Biochemist: The target is a PhoU domain-containing protein from a Candidatus Bathyarchaeota archaeon.

Target sequence: MTLSDLEDMPSIIKEMGEKALKMISLSITSLRTHDSQLAEKVAQMEKEVDEMYFDFLDKLIEKANITIKCAVSSILIVRYLERIADHATYICESIIYIVTGQKVILR

Starting nanobody, numbered sequentially along the chain: EVQLVESGGGLVQAGGSLRLSCVASGISLKYNTMAWYRQPPGNERDWVATIRGRTPTYADSVKGRFTVSRDNAKNTLYLQMNSLEPEDTATYYCWDDFYEIWGQGTLVTVSS

A model of the two together, with the target as the first chain:
């Protein structure tokens, strides 16, 4: 079983990575400019990454001929991408606290 | 390459209806905030509608008349336009908020 057996799944990983990196970039911009509205945009993008993560897992489960090594490696990659997006959201919670004095959970 | 292609524009009488389509390639629309904008002749682009996940929002000028939706299986964003008025005449553009890309636009002309 090789990466070629994942076919359209590397595209999902690529899109997740692009979104996670953008979320980090936007969270840093939000911190620098104290822009709580931008922080809320990043939090919405986290919900999108979550959906990509679970859709990826569903597709992986349906692959009948994938090796355990390929499956484990793929899950770890998308888990780390999801964790990156989650950390960007945590930064945004801190920004909203700095700007408004209110602690929020943007999950 | 990521592309958005609009279609469905045309000439329609006031009070009529049109349905615009925006087909995406190279990306999955499901995971992105998508929007419709319009550019009346000689004017700037104005926001029309946004869909985030399953949640639509609309400009005040189109609320109740326009409906944004998407079909994830066809990778297509829709704008259903009802009760069209001459003021709705514009080139309509599809926008992907994440990739920050526009389609080429589709012209809607509403005659009185």
């Amino acid at each position: 079983m090789t990466l070629s057996d994942l076919e359209d799944m590397p595209s999902i990983i690529k899109e997740m990575g692009e979104k996670a990196l953008k979320m980090i970039s936007l969270s840093i911009t939000s911190l620098r400019t104290h822009d709580s509205q931008l922080a809320e945009k990043v939090a919405q993008m986290e919900k999108e990454v979550d959906e990509m993560y679970f859709d990826f897992l569903d597709k992986l489960i349906e692959k009948a001929n994938i090796t355990i090594k390929c499956a484990v490696s793929s899950i770890l990659i998308v888990r780390y991408l999801e964790r990156i997006a989650d950390h960007a959201t945590y930064i945004c919670e801190s920004i909203i606290y700095i700007v408004t004095g209110q602690k929020v959970i943007l999950r | 390459e990521v592309q958005l292609v609009e279609s469905g524009g045309g000439l329609v009488q006031a009070g009529g209806s049109l349905r615009l389509s925006c087909v995406a390639s190279g990306i999955s629309l499901k995971y992105n905030t998508m929007a419709w904008y319009r550019q009346p002749p000689g004017n700037e682009r104005d926001w029309v509608a946004t869909i985030r996940g399953r949640t639509p929002t609309y400009a005040d000028s189109v609320k109740g008349r326009f409906t944004v939706s998407r079909d994830n299986a066809k990778n297509t964003l829709y704008l259903q336009m009802n009760s069209l008025e001459p003021e709705d005449t514009a080139t309509y553009y599809c926008w992907d908020d994440f990739y920050e890309i526009w389609g080429q636009g589709t012209l809607v002309t509403v005659s009185s």

Structural biologist: The structures and binding effects are all model predictions, so experiments might show something different.

Biochemist: Consider I27L with Y31N, in the binder's CDR1. I27 grazes target E15. Y31 lies against target E51, M52 and D55, hydrogen-bonding to D55 and, through a backbone interaction, to K19. Does the pair raise, lower or preserve binding?

Structural biologist: It sharply lowers predicted binding, so we keep the starting design. The variant cannot be placed reliably on the target. Losing the well-connected tyrosine seems the likelier cause, though the substitutions are not separated.

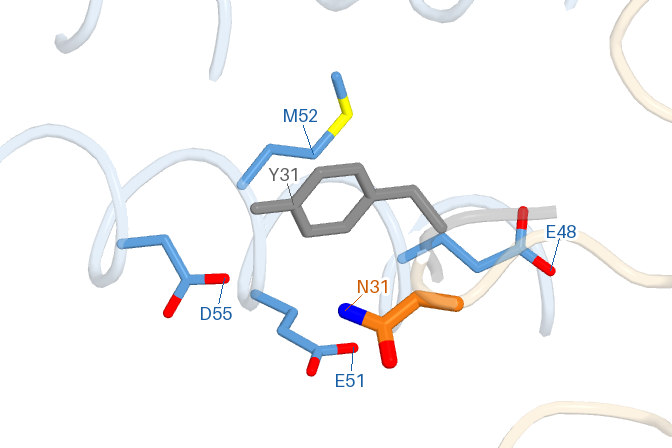
Y31N overlaid on the earlier pose near E48, E51, M52 and D55, with the old side chain gray, the new one orange and target residues blue. The close-ups each come from a single predicted structure, whose polar contacts are dashed; the text follows the consensus of the predictions, so the two can differ.

Biochemist: Would swapping the starting design for I27F alone, at that light contact with target E15, improve our hit?

Structural biologist: Yes, it is a predicted improvement and becomes the best design so far. F27 still only brushes E15, and binder K30 stops resting against target E51. The contacts do not explain the gain.

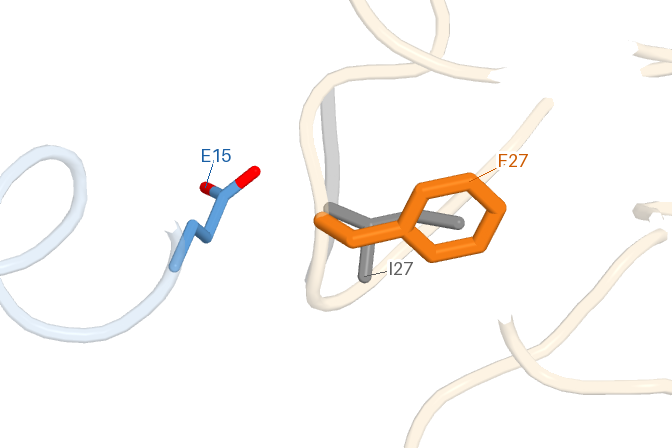
I27F beside target E15.

Biochemist: How does F27W, enlarging the ring that skims target E15, change affinity?

Structural biologist: It probably leaves modelled affinity unchanged, so F27 stays. W27 is just as peripheral, although binder T33 gains a backbone hydrogen bond with target E48. The extra bulk seems to find little to touch.

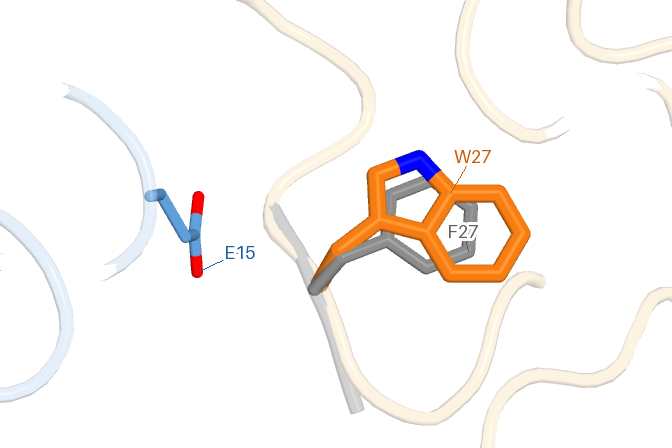
F27W beside target E15.

Biochemist: In the binder's CDR3, E100 forms a salt bridge with target K22. Does E100Q gain or lose affinity compared with the best design so far?

Structural biologist: Neither; predicted affinity is about the same, and we keep E100. Glutamine makes no lasting contact with the target. The bridge may be worth little, as is common when water competes for the charges.

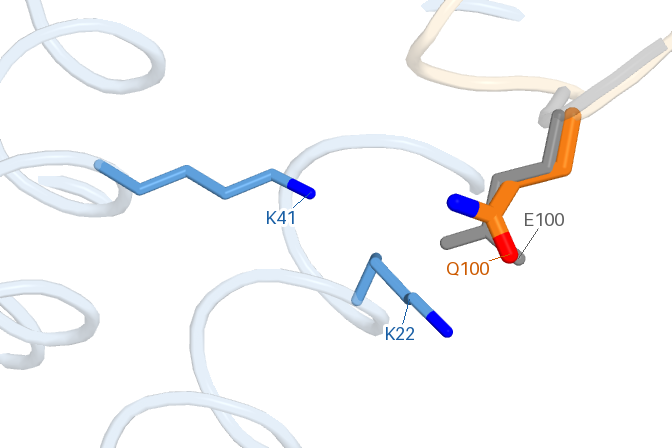
E100Q with target K22 and K41.

Biochemist: Binder F27 grazes target E15, while S28 hydrogen-bonds to it, including through the backbone. Does F27I with S28H reduce affinity?

Structural biologist: No, computed affinity stays roughly level, and neither is adopted. I27 still grazes E15. H28 retains the hydrogen bonding and leans on target I12 and E15. Binder K30 regains its packing with E51, while T33 loses a hydrogen bond to E48. Since isoleucine fared worse than phenylalanine earlier, histidine may be making up the difference.

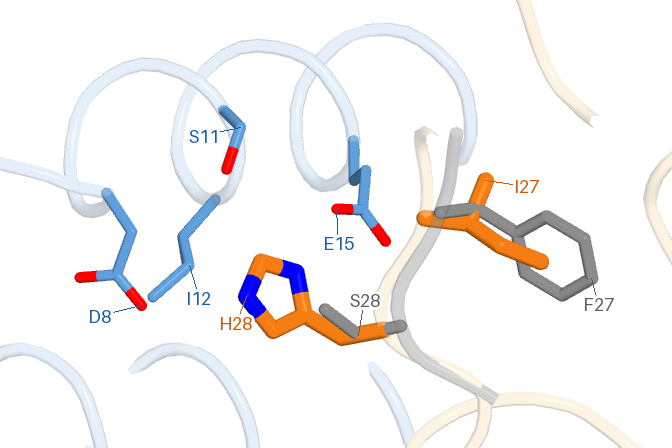
S28H and F27I near target D8, S11, I12 and E15.

Biochemist: Consider Y31W, replacing the binder tyrosine that covers target E51, M52 and D55 and hydrogen-bonds to D55. Is binding raised, lowered or preserved?

Structural biologist: Lowered, in the prediction, so Y31 stays. Tryptophan covers the same residues and keeps the backbone bond with K19, but loses the hydrogen bond to D55. That suggests the site values tyrosine's hydroxyl as well as its ring.

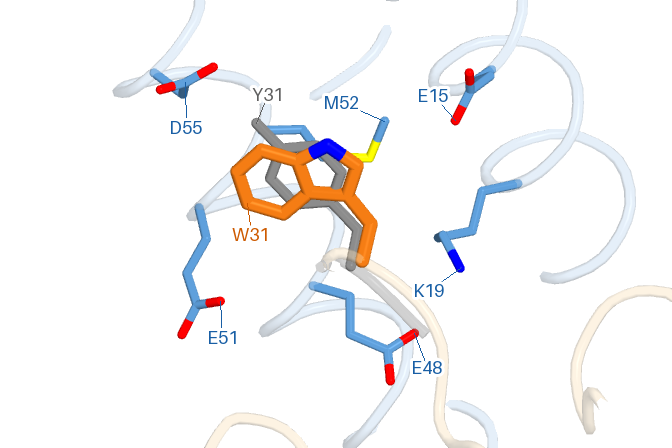
Y31W among target E15, K19, E48, E51, M52 and D55.

Biochemist: Binder S28 hydrogen-bonds to target E15, and R52, in CDR2, rests against target Q44. Would switching to S28F with R52K improve our hit?

Structural biologist: Yes, predicted binding improves, and both carry forward. F28 gives up serine's side-chain hydrogen bond, keeps the backbone one, and spreads across target S11, I12 and E15. K52 still meets Q44. A ring shielding the nonpolar I12 is a plausible reason, but the gain belongs to the pair.

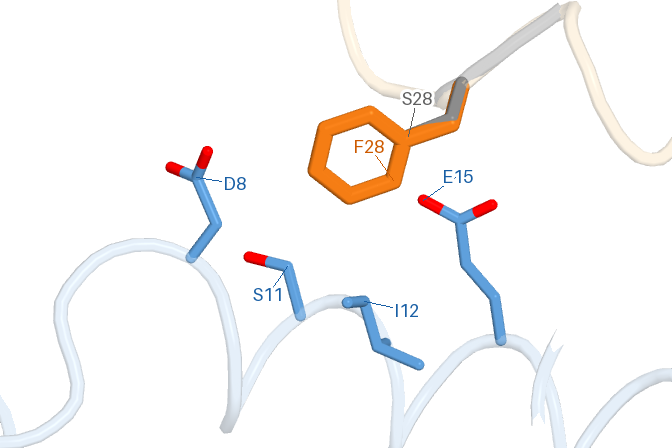
S28F with target D8, S11, I12 and E15.

Biochemist: How does E100P, replacing the binder's salt-bridge partner for target K22, change affinity?

Structural biologist: It probably lowers it, by the model, and is dropped. Proline has no persistent target contact, and binder Y99 trades its hydrogen bond to E18 for a backbone one with K22. Glutamine lost the bridge harmlessly, so I suspect proline's rigid backbone distorts the loop.

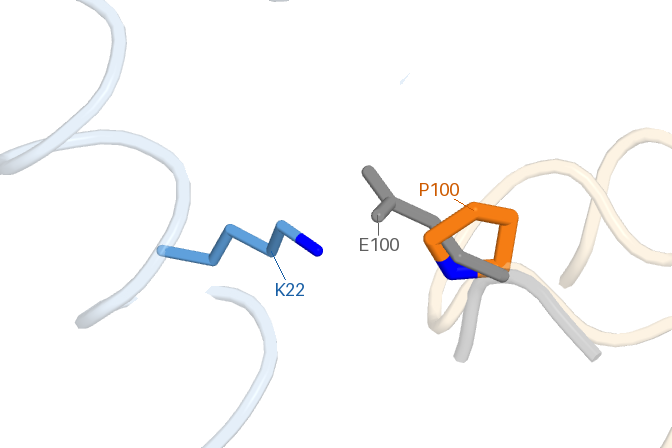
E100P near target K22.

Biochemist: Binder K52 lies against target Q44. Does K52S gain or lose affinity?

Structural biologist: Neither; modelled affinity is conserved, and K52 remains. Serine touches Q44 too, so length and charge seem unimportant here. That points, indirectly, to F28 as the source of the earlier gain.

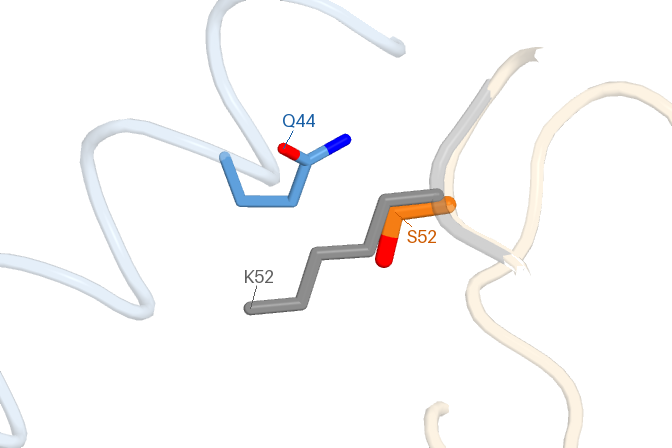
K52S beside target Q44.

Biochemist: Does Y31M, removing the binder's ring from target E51, M52 and D55 and its hydrogen bond to D55, reduce affinity?

Structural biologist: Yes, predicted affinity falls steeply, and we keep tyrosine. No trustworthy bound arrangement emerges. Methionine offers neither a flat ring nor a hydroxyl, so hydrophobicity alone appears insufficient.

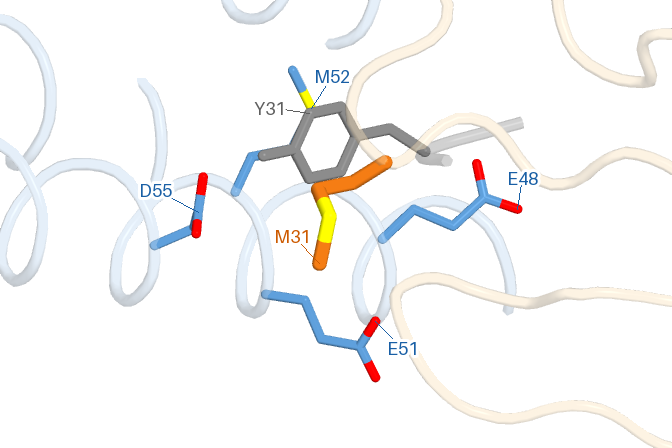
Y31M overlaid on the earlier pose near target E48, E51, M52 and D55.

Biochemist: Consider E100Q again, now alongside F28 and K52, with binder E100 still bridging to target K22. Does it raise, lower or preserve binding?

Structural biologist: It preserves predicted binding and is not adopted. Q100 only brushes target K41, and binder F98 loses a backbone hydrogen bond with K22. Again the charge looks dispensable.

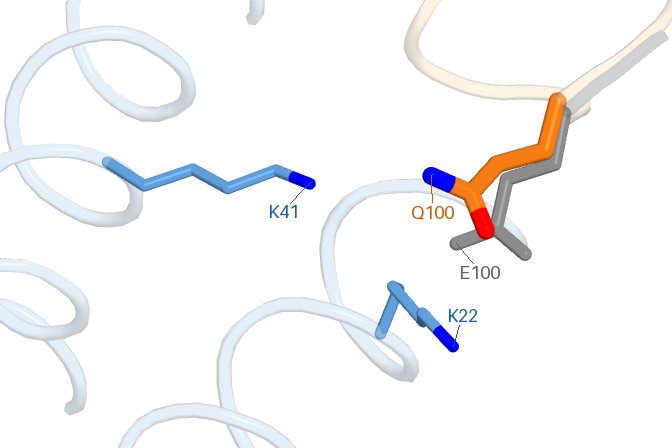
E100Q with target K22 and K41.

Biochemist: G53, in the binder's CDR2, makes only glancing contact with target Q44. Would the G53L variant improve our hit?

Structural biologist: Yes, it is predicted to bind better and becomes the best design so far. Leucine settles against target K47, E48 and E51, although binder K30 loses its salt bridge with E51. Those charged residues have hydrocarbon stems, and leucine probably buries surface there that glycine cannot reach.

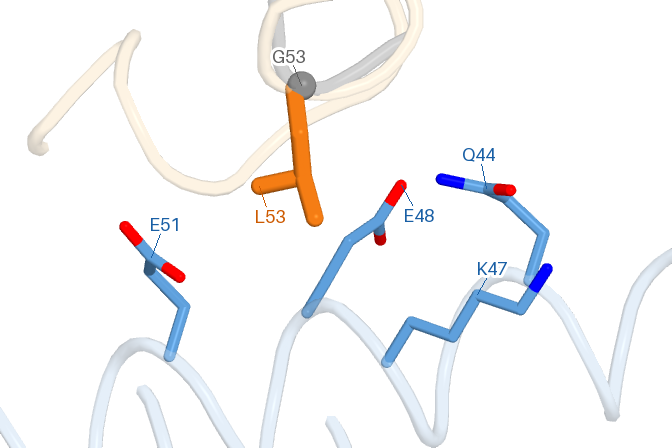
G53L with target Q44, K47, E48 and E51.

Biochemist: How does D97S, removing the binder's CDR3 salt bridge with target K41, change affinity?

Structural biologist: It probably leaves computed affinity unchanged, and D97 stays. Serine hardly reaches K41, so this charge pair also seems to contribute little.

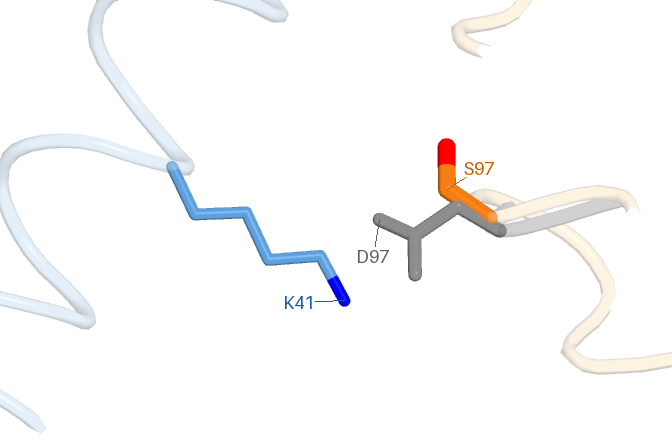
D97S near target K41.

Biochemist: Binder F98 nestles among target E18, K19, K22 and M45, with a backbone hydrogen bond to K22. Does F98T gain or lose affinity?

Structural biologist: Neither; predicted affinity holds about steady, and we keep F98. Threonine retains only the contact with K19. However, binder D97 adds packing and a backbone hydrogen bond with K41, and E100 leans on K22, so the neighbours may compensate.

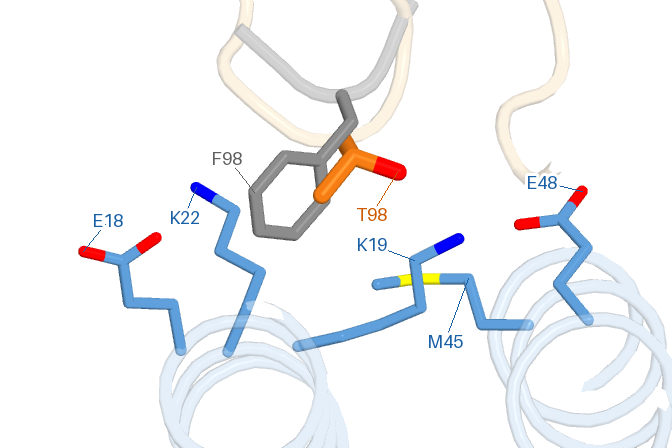
F98T with target E18, K19, K22, M45 and E48.

Biochemist: Does F98W, a larger ring at the binder's contact with target E18, K19, K22 and M45, reduce affinity?

Structural biologist: Yes, modelled affinity drops greatly, so F98 stays. Tryptophan leaves E18, keeps the other contacts, reaches target M23 and V49, and hydrogen-bonds to E48. But binder Y31 and T33 lose their backbone bonds with K19 and E48, respectively. The bulk may wedge CDR1 out of position, outweighing the added contacts.

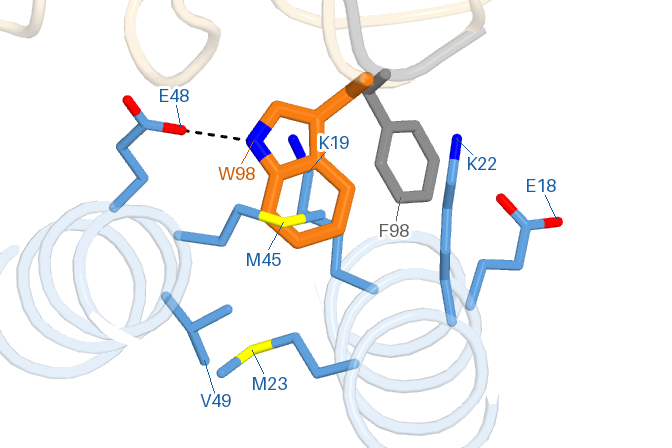
F98W among target E18, K19, K22, M23, M45, E48 and V49.

Biochemist: Consider F27K with Y31F. Binder F27 skims target E15, while Y31 covers E51, M52 and D55 and hydrogen-bonds to D55. Does the pair raise, lower or preserve binding?

Structural biologist: It lowers predicted binding severely and is dropped. The complex cannot be modelled with confidence. Losing the hydroxyl that bonds to D55 would fit the other results at position 31, but a charge at 27 could also contribute.

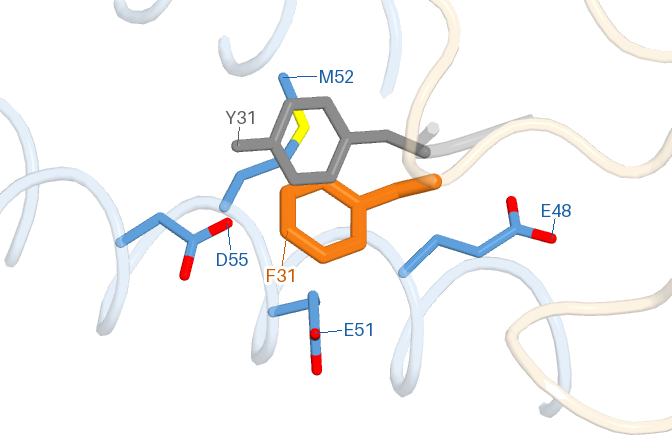
Y31F overlaid on the earlier pose near target E48, E51, M52 and D55.

Biochemist: Which design is best overall?

Structural biologist: The one carrying I27F, S28F, R52K and G53L. It is predicted to bind far better than the start, with a confidently modelled interface.

Its sequence is: EVQLVESGGGLVQAGGSLRLSCVASGFFLKYNTMAWYRQPPGNERDWVATIKLRTPTYADSVKGRFTVSRDNAKNTLYLQMNSLEPEDTATYYCWDDFYEIWGQGTLVTVSS

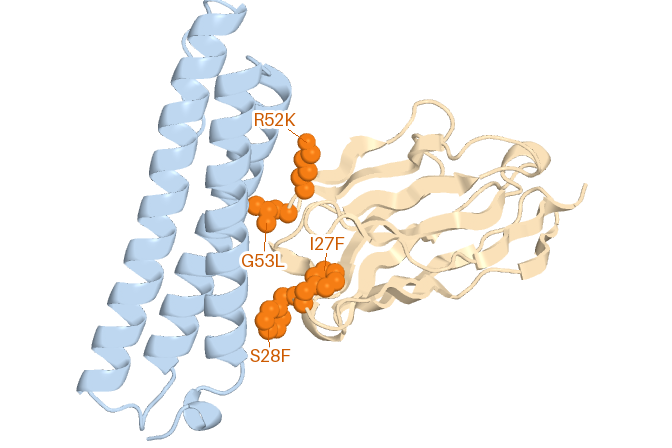
The final complex, with the target pale blue, the binder pale orange and side chains that differ from the start as orange spheres.

Biochemist: What does this target want from a binder?

Structural biologist: The predictions favor tyrosine at binder position 31 above all, lying across target E51, M52 and D55 and hydrogen-bonding to D55. Every variant replacing it fares worse. They also favor nonpolar side chains against the target's helices: leucine at 53 on K47, E48 and E51, and probably phenylalanine at 28 over D8, S11, I12 and E15. Phenylalanine or tryptophan suits 27, for reasons the contacts leave unclear.

Binder N32 and T33 supply hydrogen bonds to target K19 and E48, and K30 and R54 form salt bridges with D55 and E51, though none is tested by substitution. The charges at 52, 97 and 100 each appear optional, and 98 accepts phenylalanine or threonine. Avoid tryptophan at 98, proline at 100, and any step that gives up Y31.